User: I have two sequences to start from. The target is nuclear receptor 2C2-associated protein, from Euteleostomi, and the sequence may be one domain of it.
Target: MVTSVLSSVTISRVSSVLNRDVKQFGKQFLFDGREETCWNSDQGSCQWVLMEFPQNVLVSQIHLQFQGGFSCQTCALEGCYKDGELVKIADFYPEDTNTLQKFTFAEQSVSKLRVSFLNSTDFFGRITLYHLDVLG
The binder is an 89-residue minibinder.
Starting binder: MVKKLLREILKMMREELKGKVTGEPVSKSEEKRLKNPKMLMIDILKNPVEGVSEEEIIQKFKKMFEELSPKQQKKRIQLFEEELEELEK

Structure prediction before any mutation:
């Protein structure tokens, strides 16, 4: 049985926010449990979400819900062991739809996770993400 | 022209919804979610990307629109109609 580790996140950052309008589209909307709120990135070639934990946590699953048309061809997951460099954990290939998508990977012990969204399906490289969860 | 393309998109949306039962109005949360795609997509109409045809843009709007329920489609059309009115002022 896997459970969310998001309650342990102490720091989160995102690559960008559309028009810097954090009040409407900021990172907090990834985690608030509301279906209508989202993180909207600004334009650009590489968008990402970084999560930091106060201690190492075990993770093995990630949940993503995009806005179709503003998703990506490849999600790259990286983690940090013992405050070292971010290391590749896995790549995922989501569908360009609005549905909640779940991806499993080999269990890792990490203090930081970065999810990078490569090759956005938006013409400007934007990502719209309604929900993000990490489980272990 | 932004207005011309927006009118073509509205025509496509109206044809897709034609004959469907829309039911109850969307909730406030559904409305807020529908406004997000409208905001992001309007930027592409105003800021053309080199190498992206009008046909590709219309197909993207169509794909996103087809994912919506009939009540959501009705609201999406209303939001696009409001945008067109604003541009015509």
């Amino acid at each position: 049985m896997v459970t969310s580790v998001l309650s342990s996140v102490t720091i989160s950052r995102v690559s960008s926010v559309l028009n810097r309008d954090v009040k409407q589209f900021g990172k907090q909307f990834l985690f608030d449990g509301r279906e209508e709120t989202c993180w909207n990135s600004d334009q650009g070639s590489c968008q990402w979400v970084l999560m930091e934990f106060p201690q190492n946590v075990l993770v093995s699953q990630i949940h993503l819900q995009f806005q179709g048309g503003f998703s990506c061809q490849t999600c790259a997951l990286e983690g940090c062991y013992k405050d070292g460099e971010l290391v590749k954990i896995a790549d995922f290939y989501p569908e360009d739809t609005n549905t909640l998508q779940k991806f499993t990977f080999a269990e890792q012990s990490v203090s930081k996770l970065r999810v990078s969204f490569l090759n956005s399906t938006d013409f400007f490289g934007r990502i719209t993400l309604y929900h993000l969860d990490v489980l272990g | 022209m932004v207005k011309k393309l927006l009118r073509e998109i509205l025509k496509m949306m109206r044809e897709e919804l034609k004959g469907k039962v829309t039911g109850e109005p969307v909730s406030k949360s559904e409305e807020k979610r529908l406004k997000n795609p409208k905001m992001l997509m309007i930027d592409i109409l105003k800021n053309p990307v080199e190498g992206v045809s009008e046909e590709e843009i219309i197909q993207k709007f169509k794909k996103m629109f087809e994912e919506l329920s009939p009540k959501q489609q009705k609201k999406r059309i209303q939001l696009f109609e409001e945008e067109l009115e604003e541009l015509e002022k």
Where does it sit?

Model: Everything said here about binding, structures and outcomes alike, rests on computational prediction, not on measurement. In the model, binder helices 2 and 3 and the loop between them cover a patch rich in aromatic side chains: target Phe25, Phe70, Phe123, Phe124 and Tyr130. Binder Leu40, Met41 and Ile44 supply much of the greasy contact from helix 2, while binder Val49 and Val52 reach Phe123 from the loop. Polar contacts surround them. Binder Asp43 forms a salt bridge with target Arg126, binder Lys60 hydrogen-bonds to the backbone of target Gly69 and Thr121, and binder Glu67 does the same at target Asn98. Binder Ser29 and Lys32 lie against target Glu36.

User: The first round tries S29Y, on helix 2. What happens when that small side chain becomes a large aromatic one?

Model: Computed binding goes down by a large margin, so the starting design remains the incumbent. Ser29 rests against target Glu36; with Tyr29 the model finds no dependable placement, so no new contact can be read. Tyrosine's bulk may be too much for a spot that serine fills lightly.

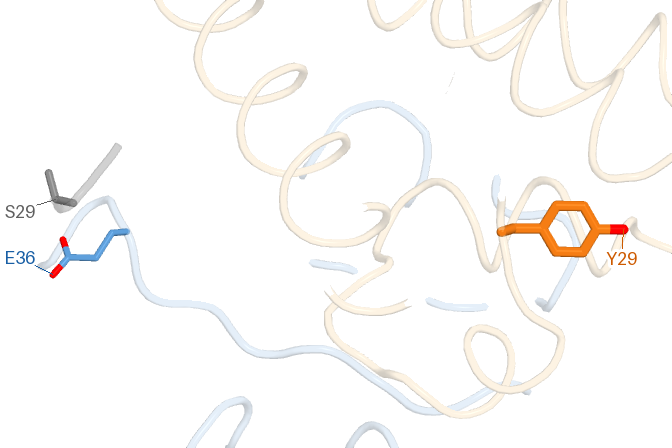
S29Y laid onto the starting design's pose, with the old side chain gray, the new one orange and target Glu36 blue. Each close-up shows one of several predicted models, with close polar atoms joined by dashes; the text counts only contacts that most of the models share.

User: Next is a pair on helix 3, K60A + E67K. One removes a long charged side chain, the other reverses a charge. How does it fare?

Model: The pair is inferior by the score, and the incumbent stays. Lys60 gives up its side-chain hydrogen bonds to the backbone of target Gly69 and Thr121, and Glu67 its bond to the backbone of target Asn98. Alanine cannot replace such a bond, which probably contributes to the loss. The round cannot divide the blame between the two, and the variant's own pose is too uncertain to interpret.

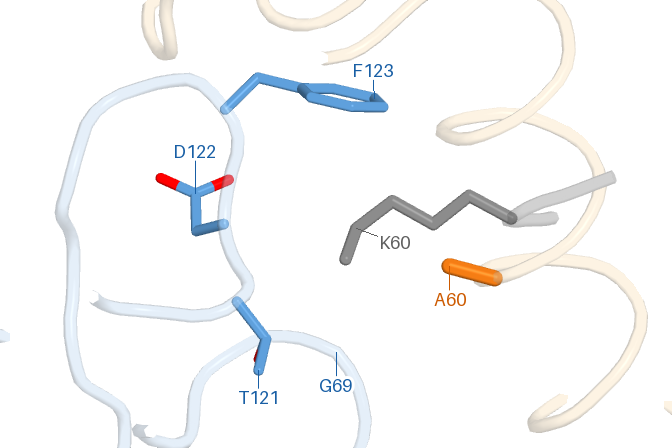
K60A laid onto the starting design's pose, near target Gly69, Thr121, Asp122 and Phe123.

User: Now the loop: V52Y, beside target Phe123. Could an aromatic side chain do well next to another?

Model: The predicted effect is negative, and the incumbent is kept. Tyr52 still touches Phe123, but contacts shift elsewhere. Binder Met39 gains target Phe25 and Asp43 gains Phe124, while Leu40 loses Leu18, Met41 loses Phe70 and Ile44 loses Phe123. The larger ring may be accommodated only at the expense of helix 2's greasy contacts.

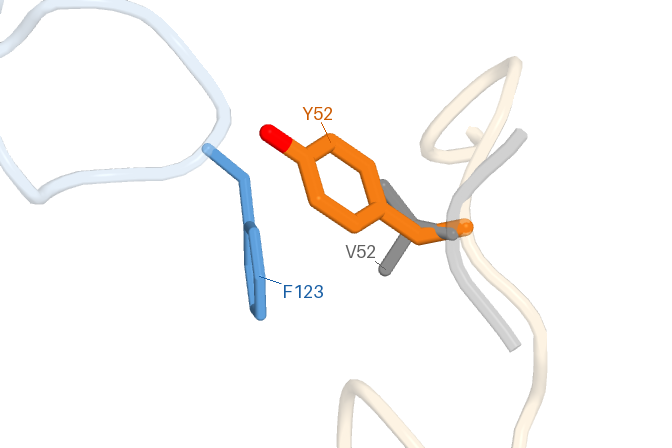
V52Y beside target Phe123.

User: Back to position 29, with S29P. Is a compact but rigid residue any different?

Model: Predicted binding is greatly reduced, so the incumbent still has Ser29. Its contact with target Glu36 has no trustworthy counterpart in the proline variant. Proline is stiff and cannot offer a backbone N-H, which may not suit this helix, though the contacts alone do not explain so large a drop.

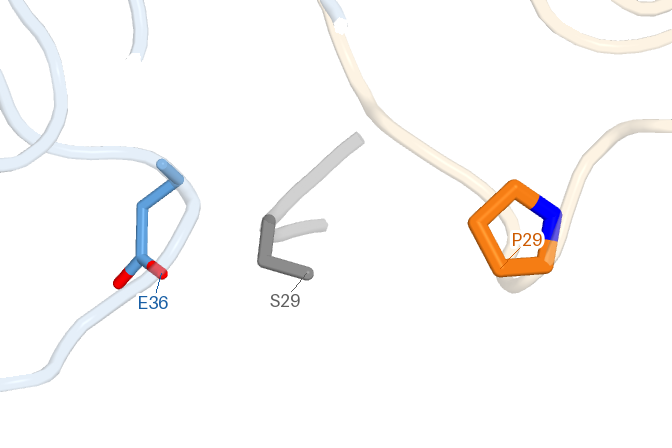
S29P laid onto the starting design's pose, facing target Glu36.

User: The next round joins K32G + K60L. Two lysines go, one from each helix. What is the result?

Model: This double substitution is far inferior by the score and is not carried forward. Lys32 lies along target Glu36, and glycine has no side chain to do so. Lys60 bonds to the backbone of target Gly69 and Thr121, and leucine, being nonpolar, cannot. Either loss could matter, but the pair was tried together and its predicted pose is unreliable.

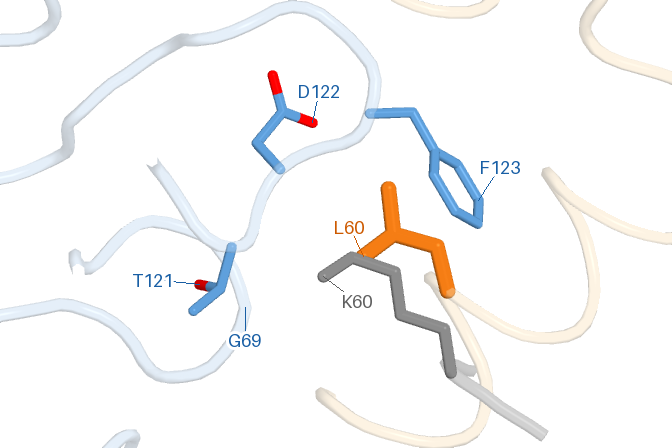
K60L near target Gly69, Thr121, Asp122 and Phe123.

User: Then N47H + V52S, both in the loop. What do they do to the contacts with the two phenylalanines?

Model: Together they are predicted to impair binding severely, and the incumbent is unchanged. Asn47 touches target Phe124 and Val52 touches Phe123; afterwards neither contact can be assigned with confidence. Serine is smaller and more polar than valine, so it probably offers Phe123 less greasy surface. The share due to His47 stays unknown.

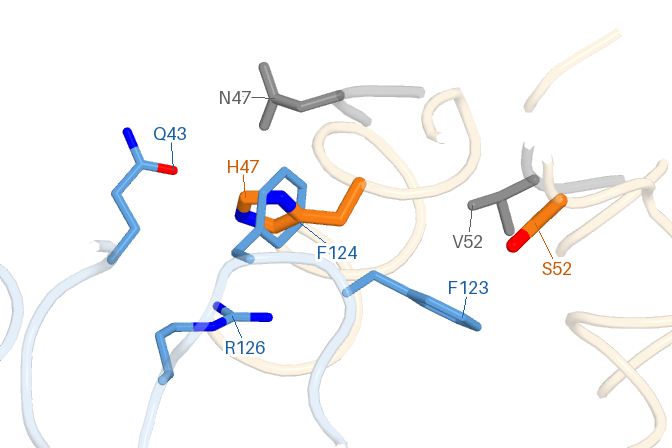
N47H and V52S laid onto the starting design's pose, with target Gln43, Phe123, Phe124 and Arg126.

User: S29V + V52F revisits two positions at once. Does a branched greasy residue at 29, with phenylalanine at 52, work?

Model: Computed binding goes down sharply, leaving the incumbent in place. In the incumbent, Ser29 meets target Glu36 and Val52 meets target Phe123; the variant yields no binding arrangement firm enough to compare. Valine offers Glu36 no polar partner, and Phe52 is much larger than Val52, but which change does the harm is not separable here.

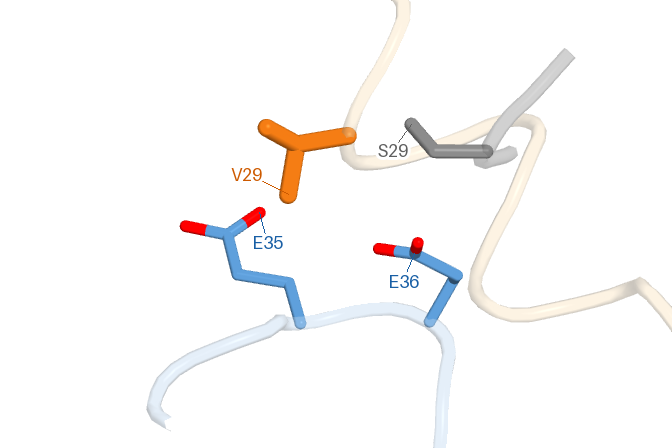
S29V laid onto the starting design's pose, near target Glu35 and Glu36.

User: L40D puts a negative charge in the middle of helix 2. What does it do there?

Model: Predicted binding is heavily reduced, and Leu40 stays in the incumbent. Leu40 packs against target Leu18, Phe70 and Arg126, and its backbone also hydrogen-bonds to Arg126. Aspartate could in principle attract the arginine, yet the model gives no clear bound pose. The likely cost is a charged group placed where greasy contact is needed.

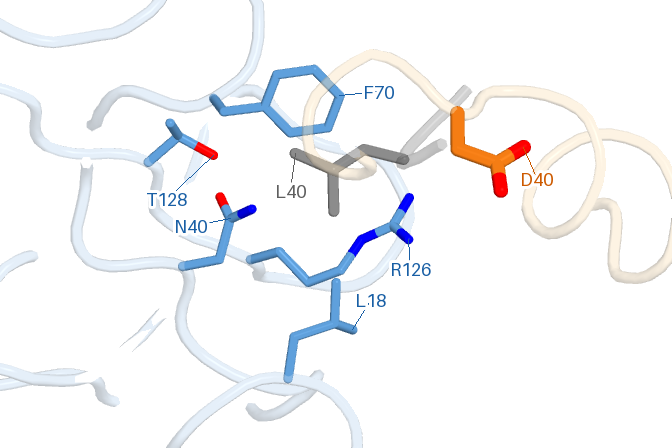
L40D laid onto the starting design's pose, with target Leu18, Asn40, Phe70, Arg126 and Thr128.

User: Now S29A + M39L, two modest changes on helix 2. Do they register?

Model: The pair is predicted to improve binding, and both substitutions enter the incumbent. Ala29 touches target Glu35 as well as Glu36, where Ser29 met only Glu36. Position 39 has no lasting target contact before or after. Alanine's small size may let the helix sit close to the glutamates, but the gain belongs to the pair, since neither change was tried alone.

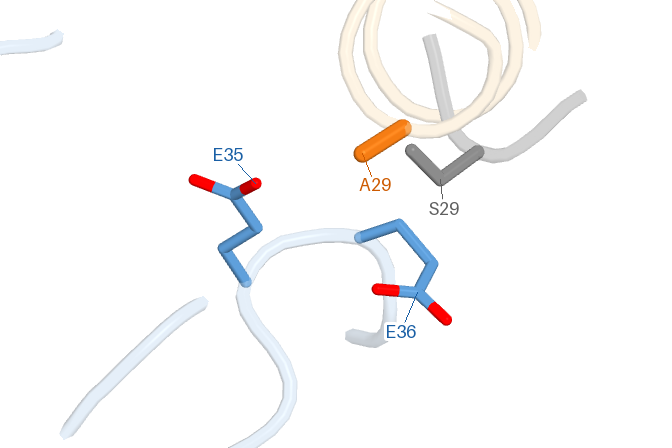
S29A beside target Glu35 and Glu36.

User: From that new incumbent, L39Y. Can a larger side chain reach something that leucine misses?

Model: It does reach something, but it is inferior by the score, so Leu39 stays. Tyr39 packs on target Gln67, and neighbouring binder Pro37 picks up Phe25. In exchange, binder Met41 loses target Phe70. The added bulk may shift the helix enough to trade a good greasy contact for a less useful one.

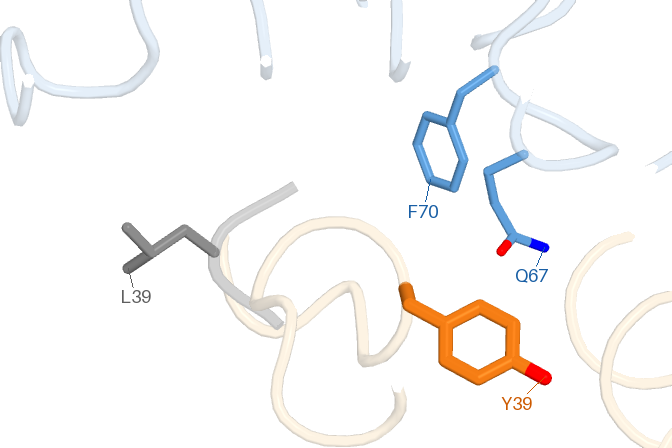
L39Y near target Gln67 and Phe70, with the old binder laid onto the new pose.

User: M41Q keeps a similar length but adds polarity. How does it compare?

Model: Predicted binding is reduced, and the incumbent keeps Met41. Met41 packs on target Phe70, whereas Gln41 holds no stable contact. Around it, binder Leu40 gains target Asn40 and Thr128, Lys60 swaps Gly69 for Phe70, and Ile44 loses Phe123. A polar amide is probably a poorer match than methionine for an aromatic ring.

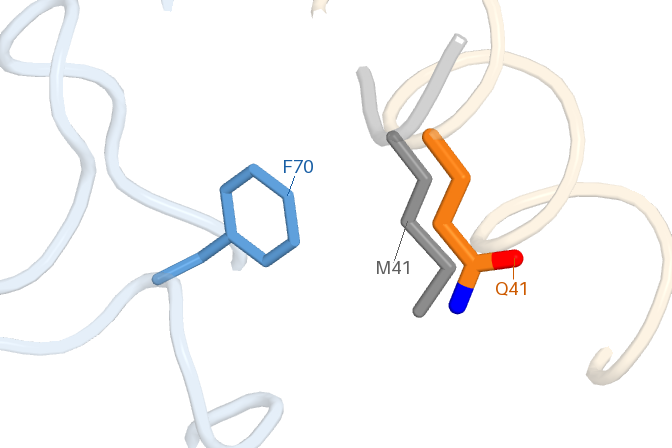
M41Q beside target Phe70.

User: I57T, on helix 3, swaps a greasy side chain for a smaller, partly polar one near target Phe123. What follows?

Model: The predicted effect is strongly positive, and Thr57 joins the incumbent. The contacts do not explain it: both Ile57 and Thr57 only graze Phe123. One possibility is that threonine's hydroxyl suits a spot that is not fully buried.

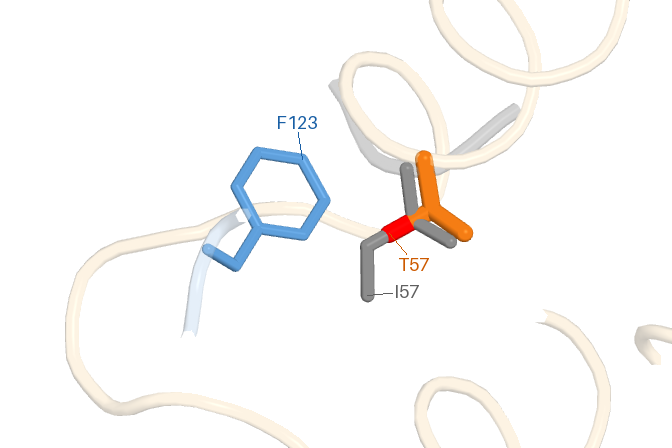
I57T near target Phe123.

User: P37A, on helix 2, next to target Gln67. What changes?

Model: Computed binding goes up, so Ala37 is carried forward too. It still packs on Gln67, as Pro37 did. Next to it, binder Asn36 gains a hydrogen bond to target Tyr130 and drops its contact with Cys38. Alanine fits a helix more readily than proline, which may help here.

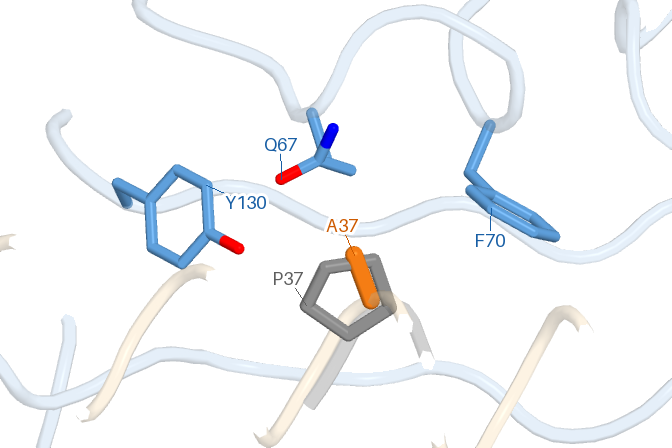
P37A with target Gln67, Phe70 and Tyr130.

User: L39K then tests a charge at position 39, where leucine now packs on target Phe25. Is that a problem?

Model: Predicted binding is essentially unchanged, and the incumbent keeps leucine. Lys39 also packs on Phe25, plausibly through the long nonpolar part of its chain.

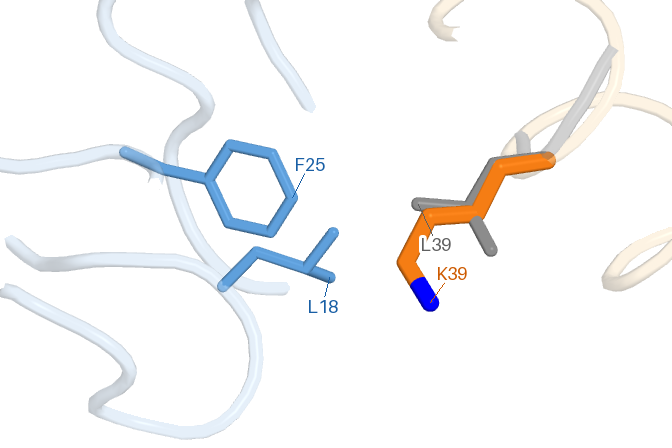
L39K beside target Leu18 and Phe25.

User: K32Q removes a positive charge facing target Glu36. Does that charge matter?

Model: Not noticeably: the two designs come out level, and Lys32 stays. Gln32 still packs on Glu36, so contact there seems not to depend on the charge. Binder Asn36 loses its hydrogen bond to target Tyr130, without a visible penalty.

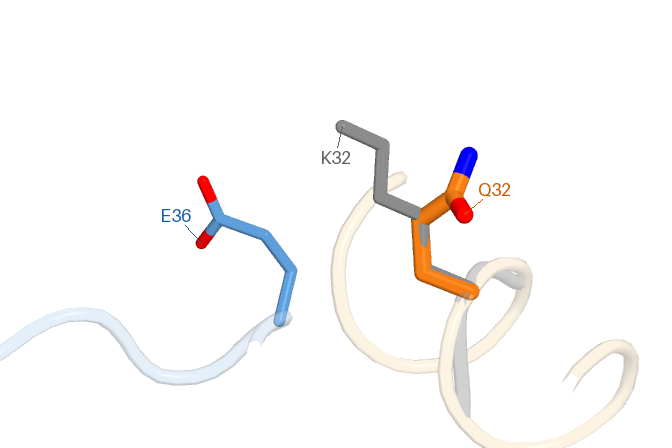
K32Q beside target Glu36.

User: V49I adds a little greasy bulk in the loop. Is there room for it?

Model: There is room, but no predicted gain, and Val49 remains in the incumbent. Ile49 packs on target Phe123 and Phe124, where Val49 reaches only Phe124. The Asn36 bond to target Tyr130 disappears again; the extra greasy contact may offset it.

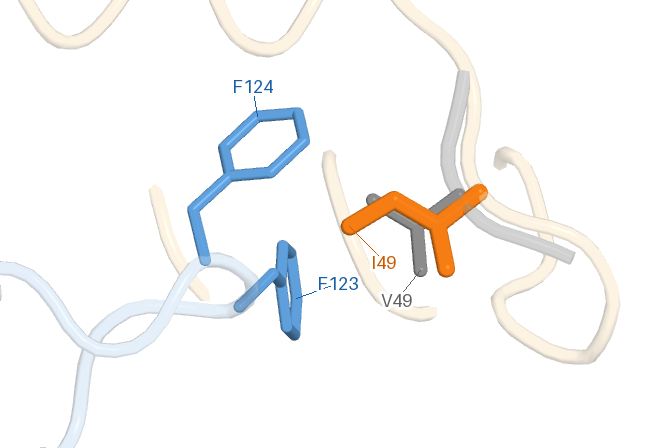
V49I beside target Phe123 and Phe124.

User: And V49F, with a full aromatic ring at the same place?

Model: Again the score barely moves, and the incumbent is retained. Phe49 also packs on both target phenylalanines, while the backbone hydrogen bond from binder Leu40 to target Arg126 is lost. As with isoleucine, added contact and a lost bond may roughly cancel.

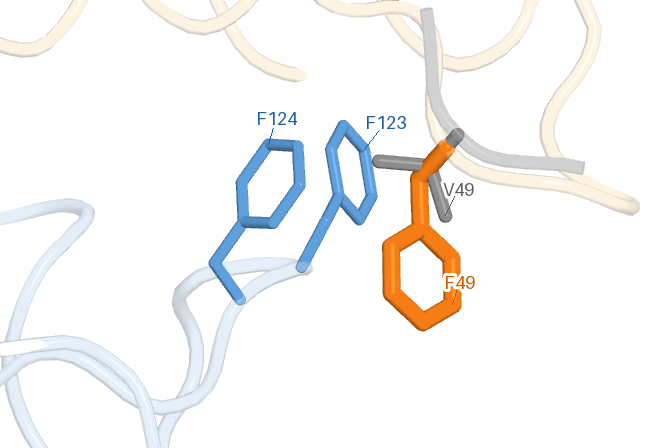
V49F beside target Phe123 and Phe124.

User: Which design is the overall best, then, and how does it compare with the start?

Model: It is the incumbent carrying S29A + M39L + I57T + P37A, and it is predicted to bind far better than the starting design.
Best design: MVKKLLREILKMMREELKGKVTGEPVSKAEEKRLKNAKLLMIDILKNPVEGVSEEETIQKFKKMFEELSPKQQKKRIQLFEEELEELEK

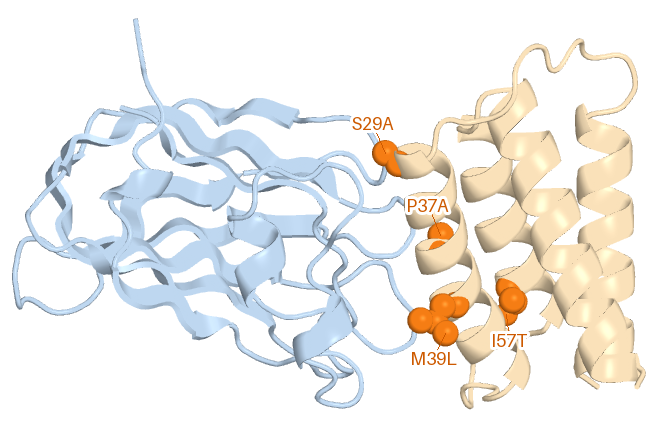
The whole complex, with the target pale blue, the binder pale orange and the side chains that differ from the start shown as orange spheres.

User: What does this target want from a binder?

Model: The predictions favor a greasy centre on helix 2. Leucine at 40 and methionine at 41 meet target Phe70, and aspartate at 40 or glutamine at 41 is disfavored. Ile44 extends that surface to Phe123 and Phe124, and Asp43 pairs with Arg126, though neither was varied.

Near target Glu35 and Glu36, position 29 favors a small side chain: alanine does well alongside M39L, while tyrosine and proline do badly, as does valine paired with V52F. At 32, lysine and glutamine are equivalent; glycine fails only in a pair. Position 37 prefers alanine to proline, and 39 accepts leucine or lysine but not tyrosine.

In the loop, 49 takes valine, isoleucine or phenylalanine equally. Position 52 is best left as valine: tyrosine is worse, and serine and phenylalanine appear only in losing pairs. On helix 3, threonine beats isoleucine at 57, for reasons the contacts leave open. Lys60 and Glu67 are worth keeping for their hydrogen bonds to target backbone, although their replacements were tested only in combinations.

Avoid charge or polarity in the greasy centre, and bulk at 29, 39 and 52. Nor should one hydrogen bond be overvalued: the one from Asn36 to Tyr130 comes and goes with little predicted effect.